The target is a cytoplasmic protein from Galdieria. Its binding site is a patch of strands bordered by loops, and the binder is a 64-residue miniprotein that meets it with two helices. All structures and binding effects described here, however believable, are computed rather than measured.

Target sequence: MSQSDLILNIRLIKSFEYRNIKYLLLKNVSPSTTGKELKELIDNKIRSQPNLASFLNCAFDTIKVYTLSDQSFKDQSLVINFDHEDWIIGDSETLESKGVSNGAEISYFNMEQYQNFKKNPVTKW

Starting binder: QHFSQAEEAERQEDLRDNIENLRYLQADLRVVLRDAGSPENRLHIRILRRNIRETRRAIRDALQ

In silico complex, binder last:
């Protein structure tokens, strides 16, 4: 039996205040993939797709689960969830260890920008 | 709507990024729809349609 490989909906957050989010769908992702490996997969996709060229210099460094699965309820009023700090995926942590399942949404962003937005989480639009 | 010059530049960059992303998402959807019956592709299509809807919303909001 295969590892029940995942489809993941990646939310590349260039800007929290301007809600500049691009969606990137990854297929055939092993649940045993680590946060470091996932960042490498995403970074490689960014480099290979012309429509993502403006995201090459965003200094993305942090991945955090937004929804655990395709079936999860999500809060549509937020560009990112501030609760669940334990949903930040460490470099050595696997997707399955964080409860990630098929159709999960995972945000990829710069931690400093995230922390700054948390202080005053008001979007420009 | 009134924005500073710096804010207007960010708005235009965001708008350009979203319009480009919308085009690619729609192209991806077109390809996946060629085999819409497979269970993997049904999930793929649902996610793409949601992403397209949210991207259109972002474009609409930026244009207000």
């Amino acid at each position: 039996m295969s590892q029940s490989d995942l489809i993941l909906n990646i939310r590349l957050i260039k800007s929290f205040e301007y809600r500049n989010i691009k969606y990137l769908l990854l297929k055939n992702v092993s649940p045993s993939t680590t946060g470091k490996e996932l960042k490498e997969l995403i970074d490689n996709k960014i480099r290979s797709q012309p429509n993502l060229a403006s995201f090459l210099n965003c200094a993305f460094d942090t991945i955090k689960v937004y929804t655990l699965s395709d079936q999860s309820f999500k809060d549509q009023s937020l560009v990112i969830n501030f609760d669940h700090e334990d949903w930040i995926i460490g470099d050595s942590e696997t997707l399955e260890s964080k409860g990630v399942s098929n159709g999960a949404e995972i945000s990829y962003f710069n931690m400093e920008q995230y922390q700054n937005f948390k202080k005053n989480p008001v979007t420009k639009w | 709507q009134h924005f500073s010059q710096a804010e207007e530049a960010e708005r235009q960059e965001d708008l350009r990024d979203n319009i480009e992303n919308l085009r690619y998402l729609q192209a991806d959807l077109r390809v996946v729809l060629r085999d819409a019956g497979s269970p993997e592709n049904r999930l793929h299509i649902r996610i793409l349609r949601r992403n397209i809807r949210e991207t259109r919303r972002a474009i609409r909001d930026a244009l207000q």

The target's strands present I7, N9, K22, Y23, L25, K27 and E105, while its loops add Y18, R19, S54, D70 and W125, among others. Binder helix 1 runs past target W125, Y18 and K22, and helix 2 crosses target L25, N9 and Y23. Every edit is made to the incumbent, the best binder so far.

The first design carries E8T, at a helix 1 glutamate with no lasting target contact. The variant is predicted to engage the target about as strongly as the incumbent, which stays. Threonine also makes no steady contact, probably leaving the interface little to respond to.

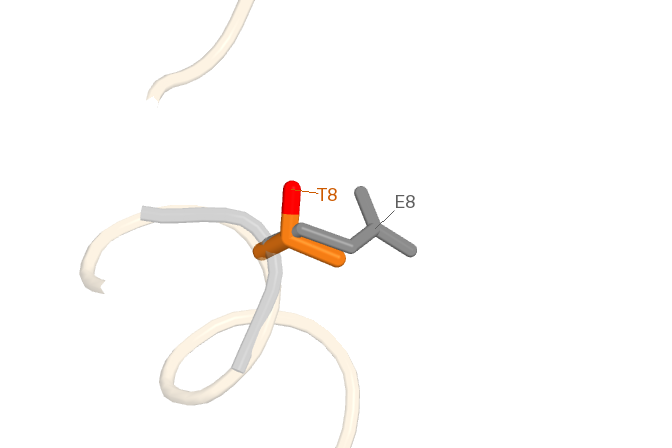
E8T, with no target residue near enough to draw; close-ups show old side chains in gray, new ones in orange and target residues in blue. Dashes in these pictures mark polar contacts in a single prediction; the text goes by what most predictions agree on, which may be fewer bonds.

E40L replaces a helix 2 glutamate that forms a salt bridge with target K27. The edit is neutral for predicted binding and is not kept. Leucine only grazes target I7, which suggests that the lost ion pair contributes little.

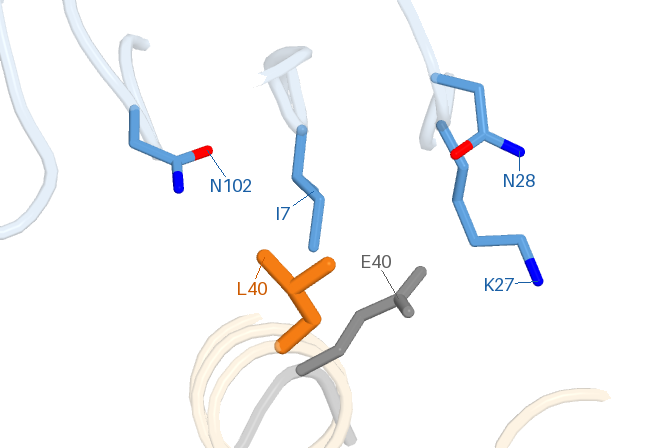
E40L beside target I7 and K27.

N51W changes a helix 2 asparagine that hydrogen-bonds to target N9 and rests against target Y23. This binder falls far short of the incumbent in modelled binding. Tryptophan lies against both residues but loses the hydrogen bond, and binder E54 comes close to the like-charged target D75. The large ring probably disturbs how the helix sits on the strands.

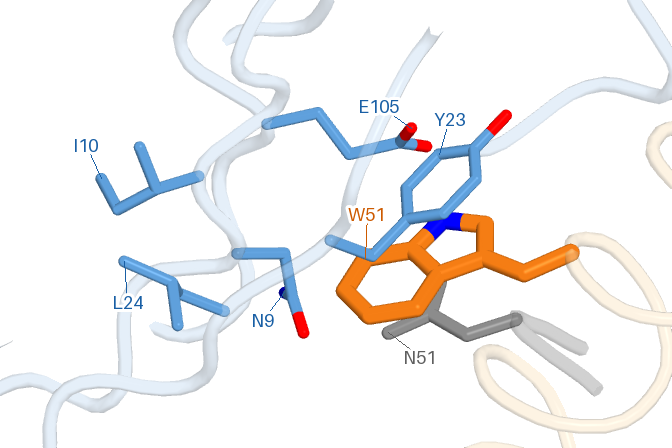
N51W among target N9, Y23 and E105.

The next design combines N41G, at a helix 2 residue that skims target K27, with N51H, at the binder's link to target N9 and Y23. The predicted verdict on binding: greatly worsened. Histidine touches both partners without the hydrogen bond, and glycine makes no steady contact. Either edit could be responsible, since glycine also tends to weaken helices.

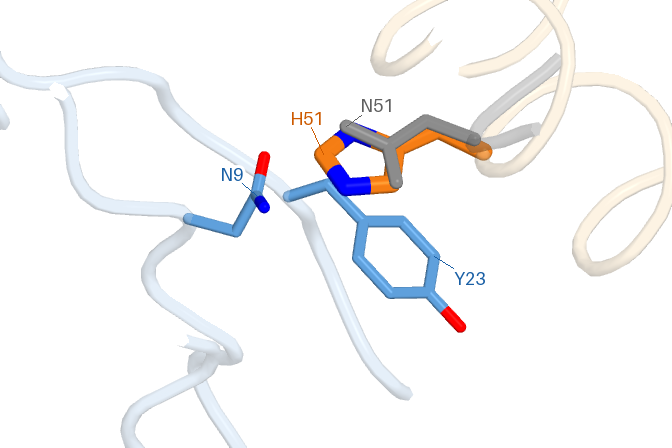
N51H beside target N9 and Y23.

R50F replaces an arginine that pairs with target D70 and E105, while A62K changes an alanine near the end of helix 2 with no stable contact. Predicted binding goes up, and the design becomes the incumbent with both edits. Phenylalanine settles against target Y23 and Q76, and lysine reaches target W125. The new packing may offset the lost salt bridges, but neither edit can be credited separately.

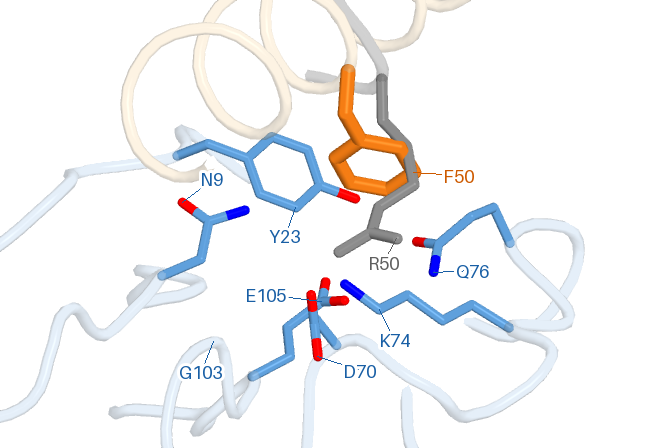
R50F among target Y23, D70, Q76 and E105.

E20K reverses the charge of a helix 1 residue that brushes target N51. The variant is expected to bind about as well as the incumbent, which remains. Lysine's contact is equally faint, so charge seems to matter little here.

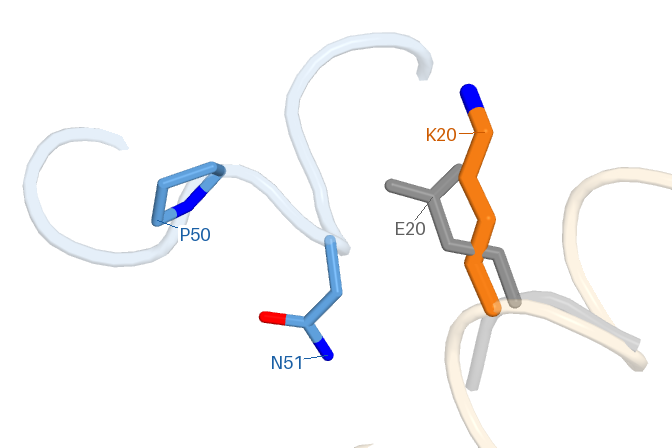
E20K near target P50 and N51.

N51Y again replaces the binder asparagine facing target N9 and Y23, and K62H replaces the lysine on target W125. The pair is highly unfavorable for predicted binding. Tyrosine keeps a hydrogen bond to target N9 and spreads across target Y23, L24 and L25, while histidine loses hold of W125. Bulk at position 51 is again a suspect, though the second edit may contribute.

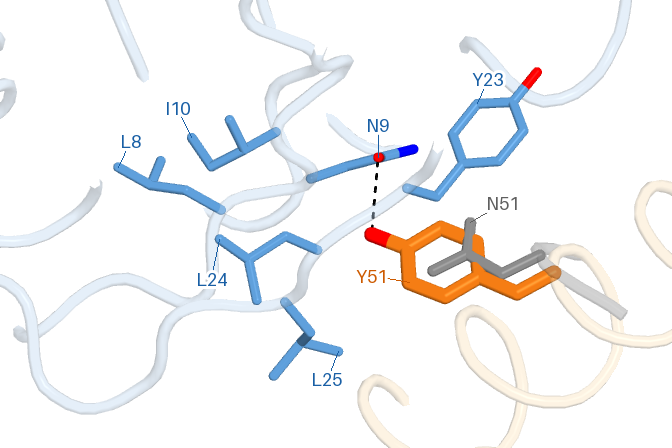
N51Y among target N9, Y23, L24 and L25.

N51K alters the same asparagine, alongside E54I at a helix 2 glutamate lying against target Y23 and Q76. This binder underperforms the incumbent in predicted binding. Lysine trades the hydrogen bond to target N9 for one to Q76 and a salt bridge with E105, while isoleucine retains only Y23. Far away, binder E7 loses its salt bridge with target K124, so the new polar contacts may come at the price of a shifted fit.

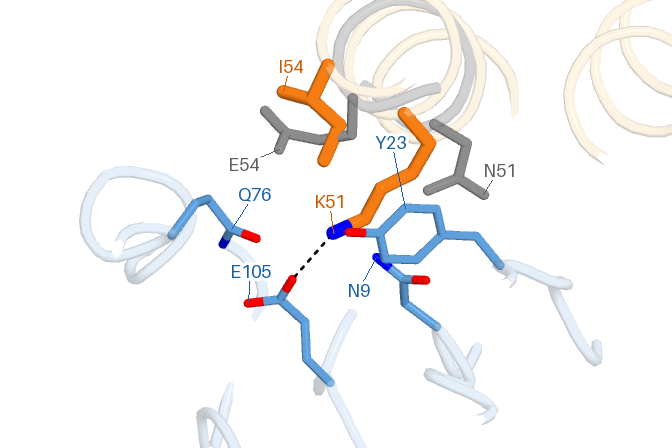
N51K and E54I with target N9, Y23, Q76 and E105.

In helix 1, E10F changes a glutamate with no steady contact in the incumbent, and D17K replaces an aspartate hydrogen-bonded to target S54. The computed verdict on binding: worsened. Phenylalanine finds target Y18, but lysine loses the hydrogen bond and only grazes target K22. A positive charge near target K14 and K22 is a plausible cause, although it is not tested alone.

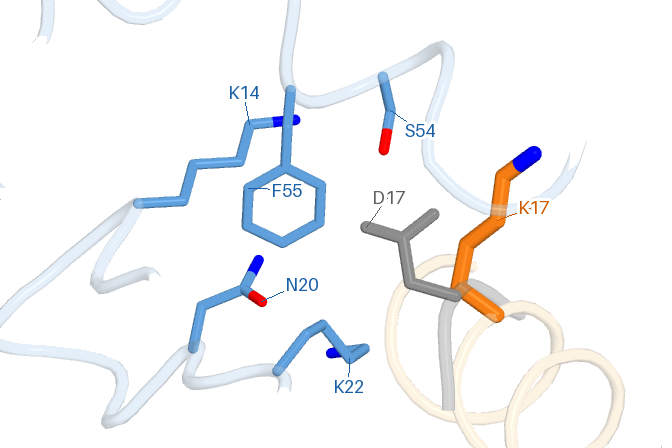
D17K near target K14, K22 and S54.

R46M removes a helix 2 salt bridge with target D70, and E54F replaces the glutamate against target Y23 and Q76. Predicted binding stays put, and so does the incumbent. Methionine meets target F73, and phenylalanine covers target I21 and Y23. Nonpolar packing may roughly repay the polar contacts given up.

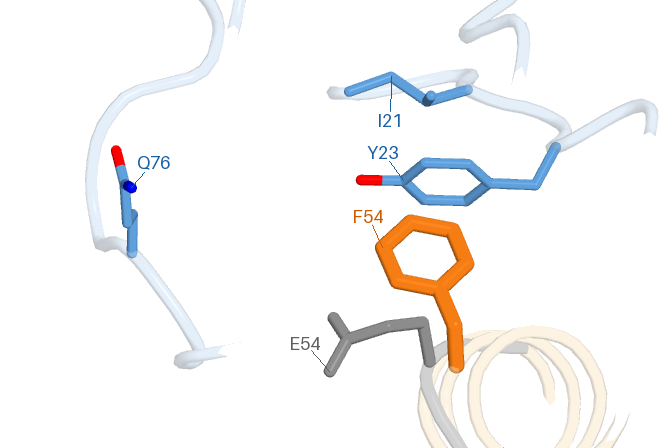
E54F with target I21, Y23 and Q76.

D14N changes a helix 1 aspartate resting on target N20, and N41L changes an asparagine with no persistent target contact. The variant is predicted to engage the target far less strongly than the incumbent. The new asparagine hydrogen-bonds to the backbone of target Y18 and touches N20 and W125, while leucine finds no partner. Binder N21 and F50 each lose a contact, but the contacts do not readily explain so large a drop.

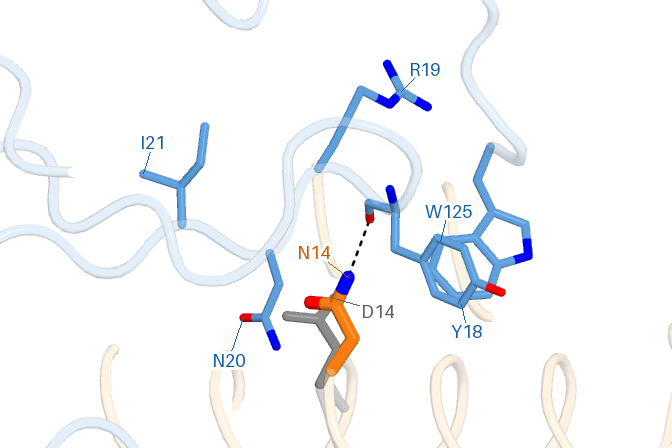
D14N among target Y18, N20 and W125.

R46L replaces the arginine paired with target D70, and N51D puts a charge on the binder residue facing target N9 and Y23. The combination is unfavorable for modelled binding. Aspartate preserves both contacts, whereas leucine makes none that last. The cost could lie in the uncompensated salt bridge or in placing an acid near target E105.

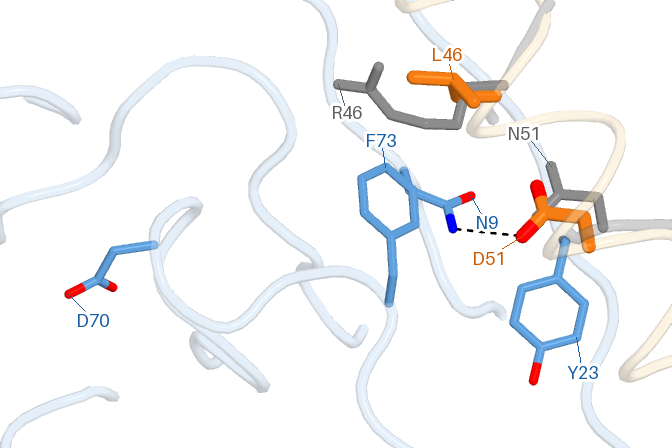
N51D and R46L with target N9, Y23, D70 and F73.

D17Y replaces the aspartate bonded to target S54, while D61E lengthens a helix 2 side chain paired with target R19. This binder trails the incumbent in predicted binding. Tyrosine leans on target N51 and S54 without the hydrogen bond, and glutamate hardly reaches R19. Two polar contacts disappear together, and either loss might matter.

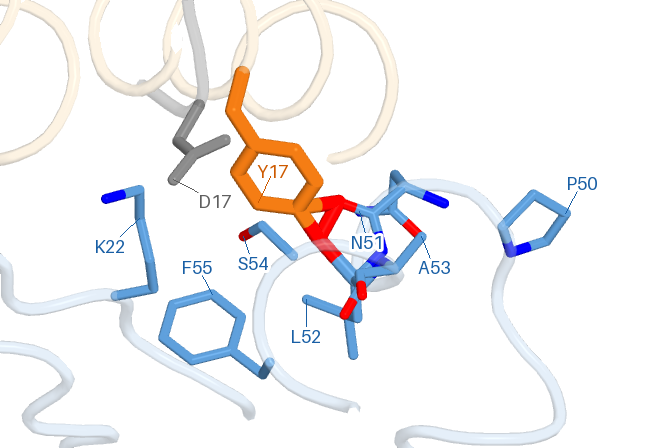
D17Y near target K22, N51 and S54.

D14S shrinks the aspartate on target N20, and N21H replaces a helix 1 asparagine that touches target K22 and hydrogen-bonds to target N51. The predicted verdict on binding: improved, so both edits enter the incumbent. Serine bonds to the backbone of target Y18 and touches N20 and W125. Histidine lies against target K22 and Y23 and bonds to the Y23 backbone, while binder D17 regains a hydrogen bond to target N20.

These backbone bonds may help seat helix 1. However, asparagine at position 14 makes the same contacts as serine in a much poorer design, so those contacts alone cannot account for the gain.

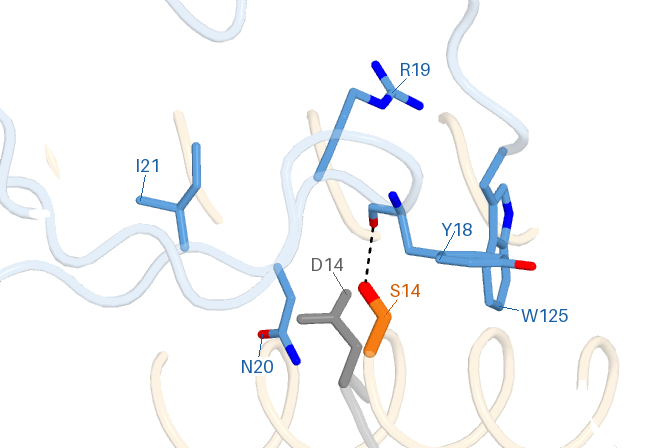
D14S among target Y18, N20 and W125.

K62A restores the original alanine, removing a lysine that now bonds to the backbone of target Y18 and R19 and both packs against and bonds to W125. Predicted binding holds level, and the incumbent keeps its lysine. Alanine still touches target W125, so the extra bonds appear dispensable in this setting.

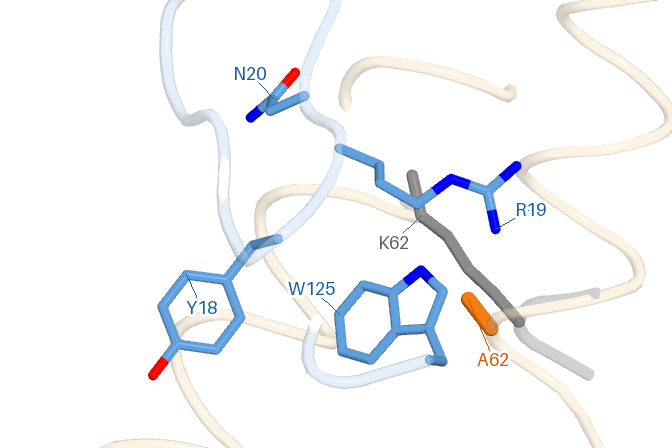
K62A near target Y18, R19 and W125.

F50R restores the original arginine in place of a phenylalanine now resting on target F73 and Q76. The variant is predicted to engage the target more strongly, and it becomes the incumbent. Arginine again bridges target D70 and E105, and charge pairing probably suits this acidic spot better than a ring does. The earlier gain from R50F with A62K may therefore have come from the lysine, or the preference may have shifted with the helix 1 edits.

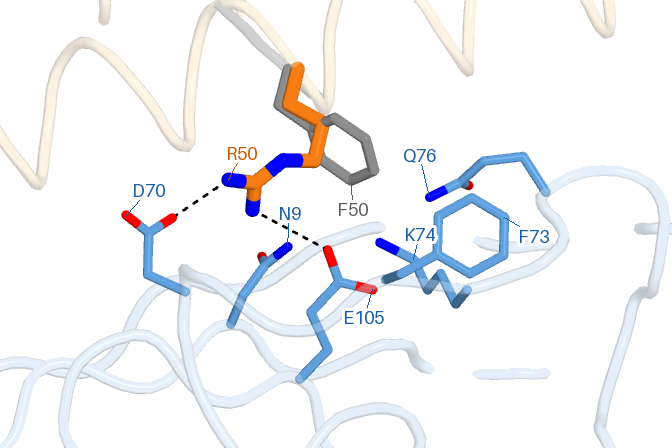
F50R among target D70, F73, Q76 and E105.

D61S replaces the aspartate that forms a salt bridge with target R19. The edit is neutral for computed binding and is not kept. Serine hydrogen-bonds to the same arginine, which is apparently an adequate substitute.

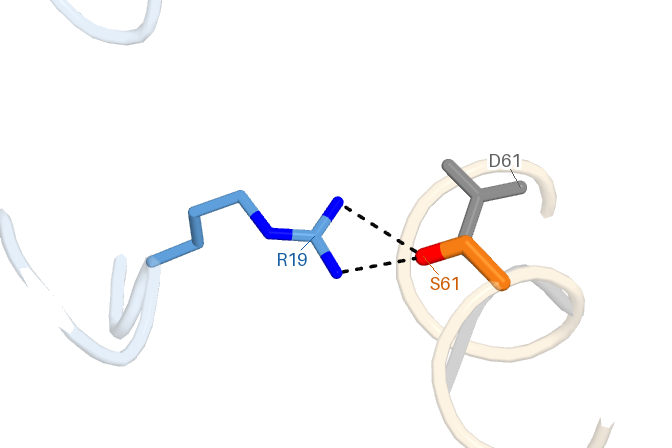
D61S beside target R19.

The best design overall carries D14S, N21H and A62K, with arginine back at position 50. It is predicted to bind far better than the starting binder, with a confidently modelled interface.

Final binder: QHFSQAEEAERQESLRDNIEHLRYLQADLRVVLRDAGSPENRLHIRILRRNIRETRRAIRDKLQ

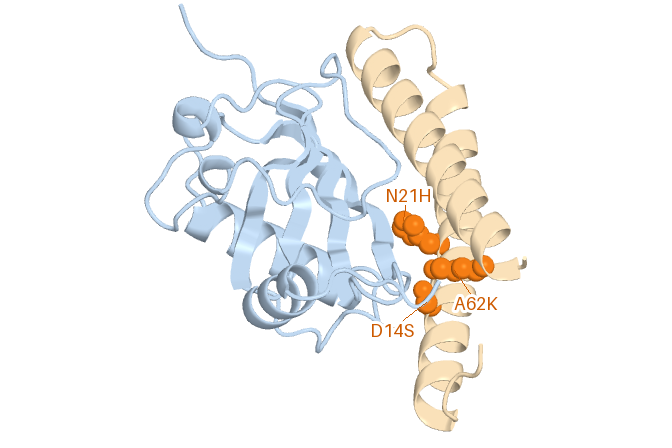
The final complex, with the target in pale blue, the binder in pale orange and side chains that differ from the start as orange spheres.

On helix 2, the predictions favor arginine at binder position 50, paired with target D70 and E105, and a small, neutral asparagine at 51, bonded to target N9. Binder L43, H44 and I47 cover the patch around target I7 and L25, though they are never varied. On helix 1, the predictions favor serine at 14 together with histidine at 21, both bonding to the target backbone, and aspartate at 17 facing target N20 and S54.

Binder positions 8, 20, 40, 61 and 62 each tolerate a substitution, as do 46 and 54 when made nonpolar together. The clearest thing to avoid is a bulky ring at binder position 51. A charge at 51, lysine or tyrosine at 17, and glycine or leucine at 41 also accompany weaker predicted binding, although always alongside another edit.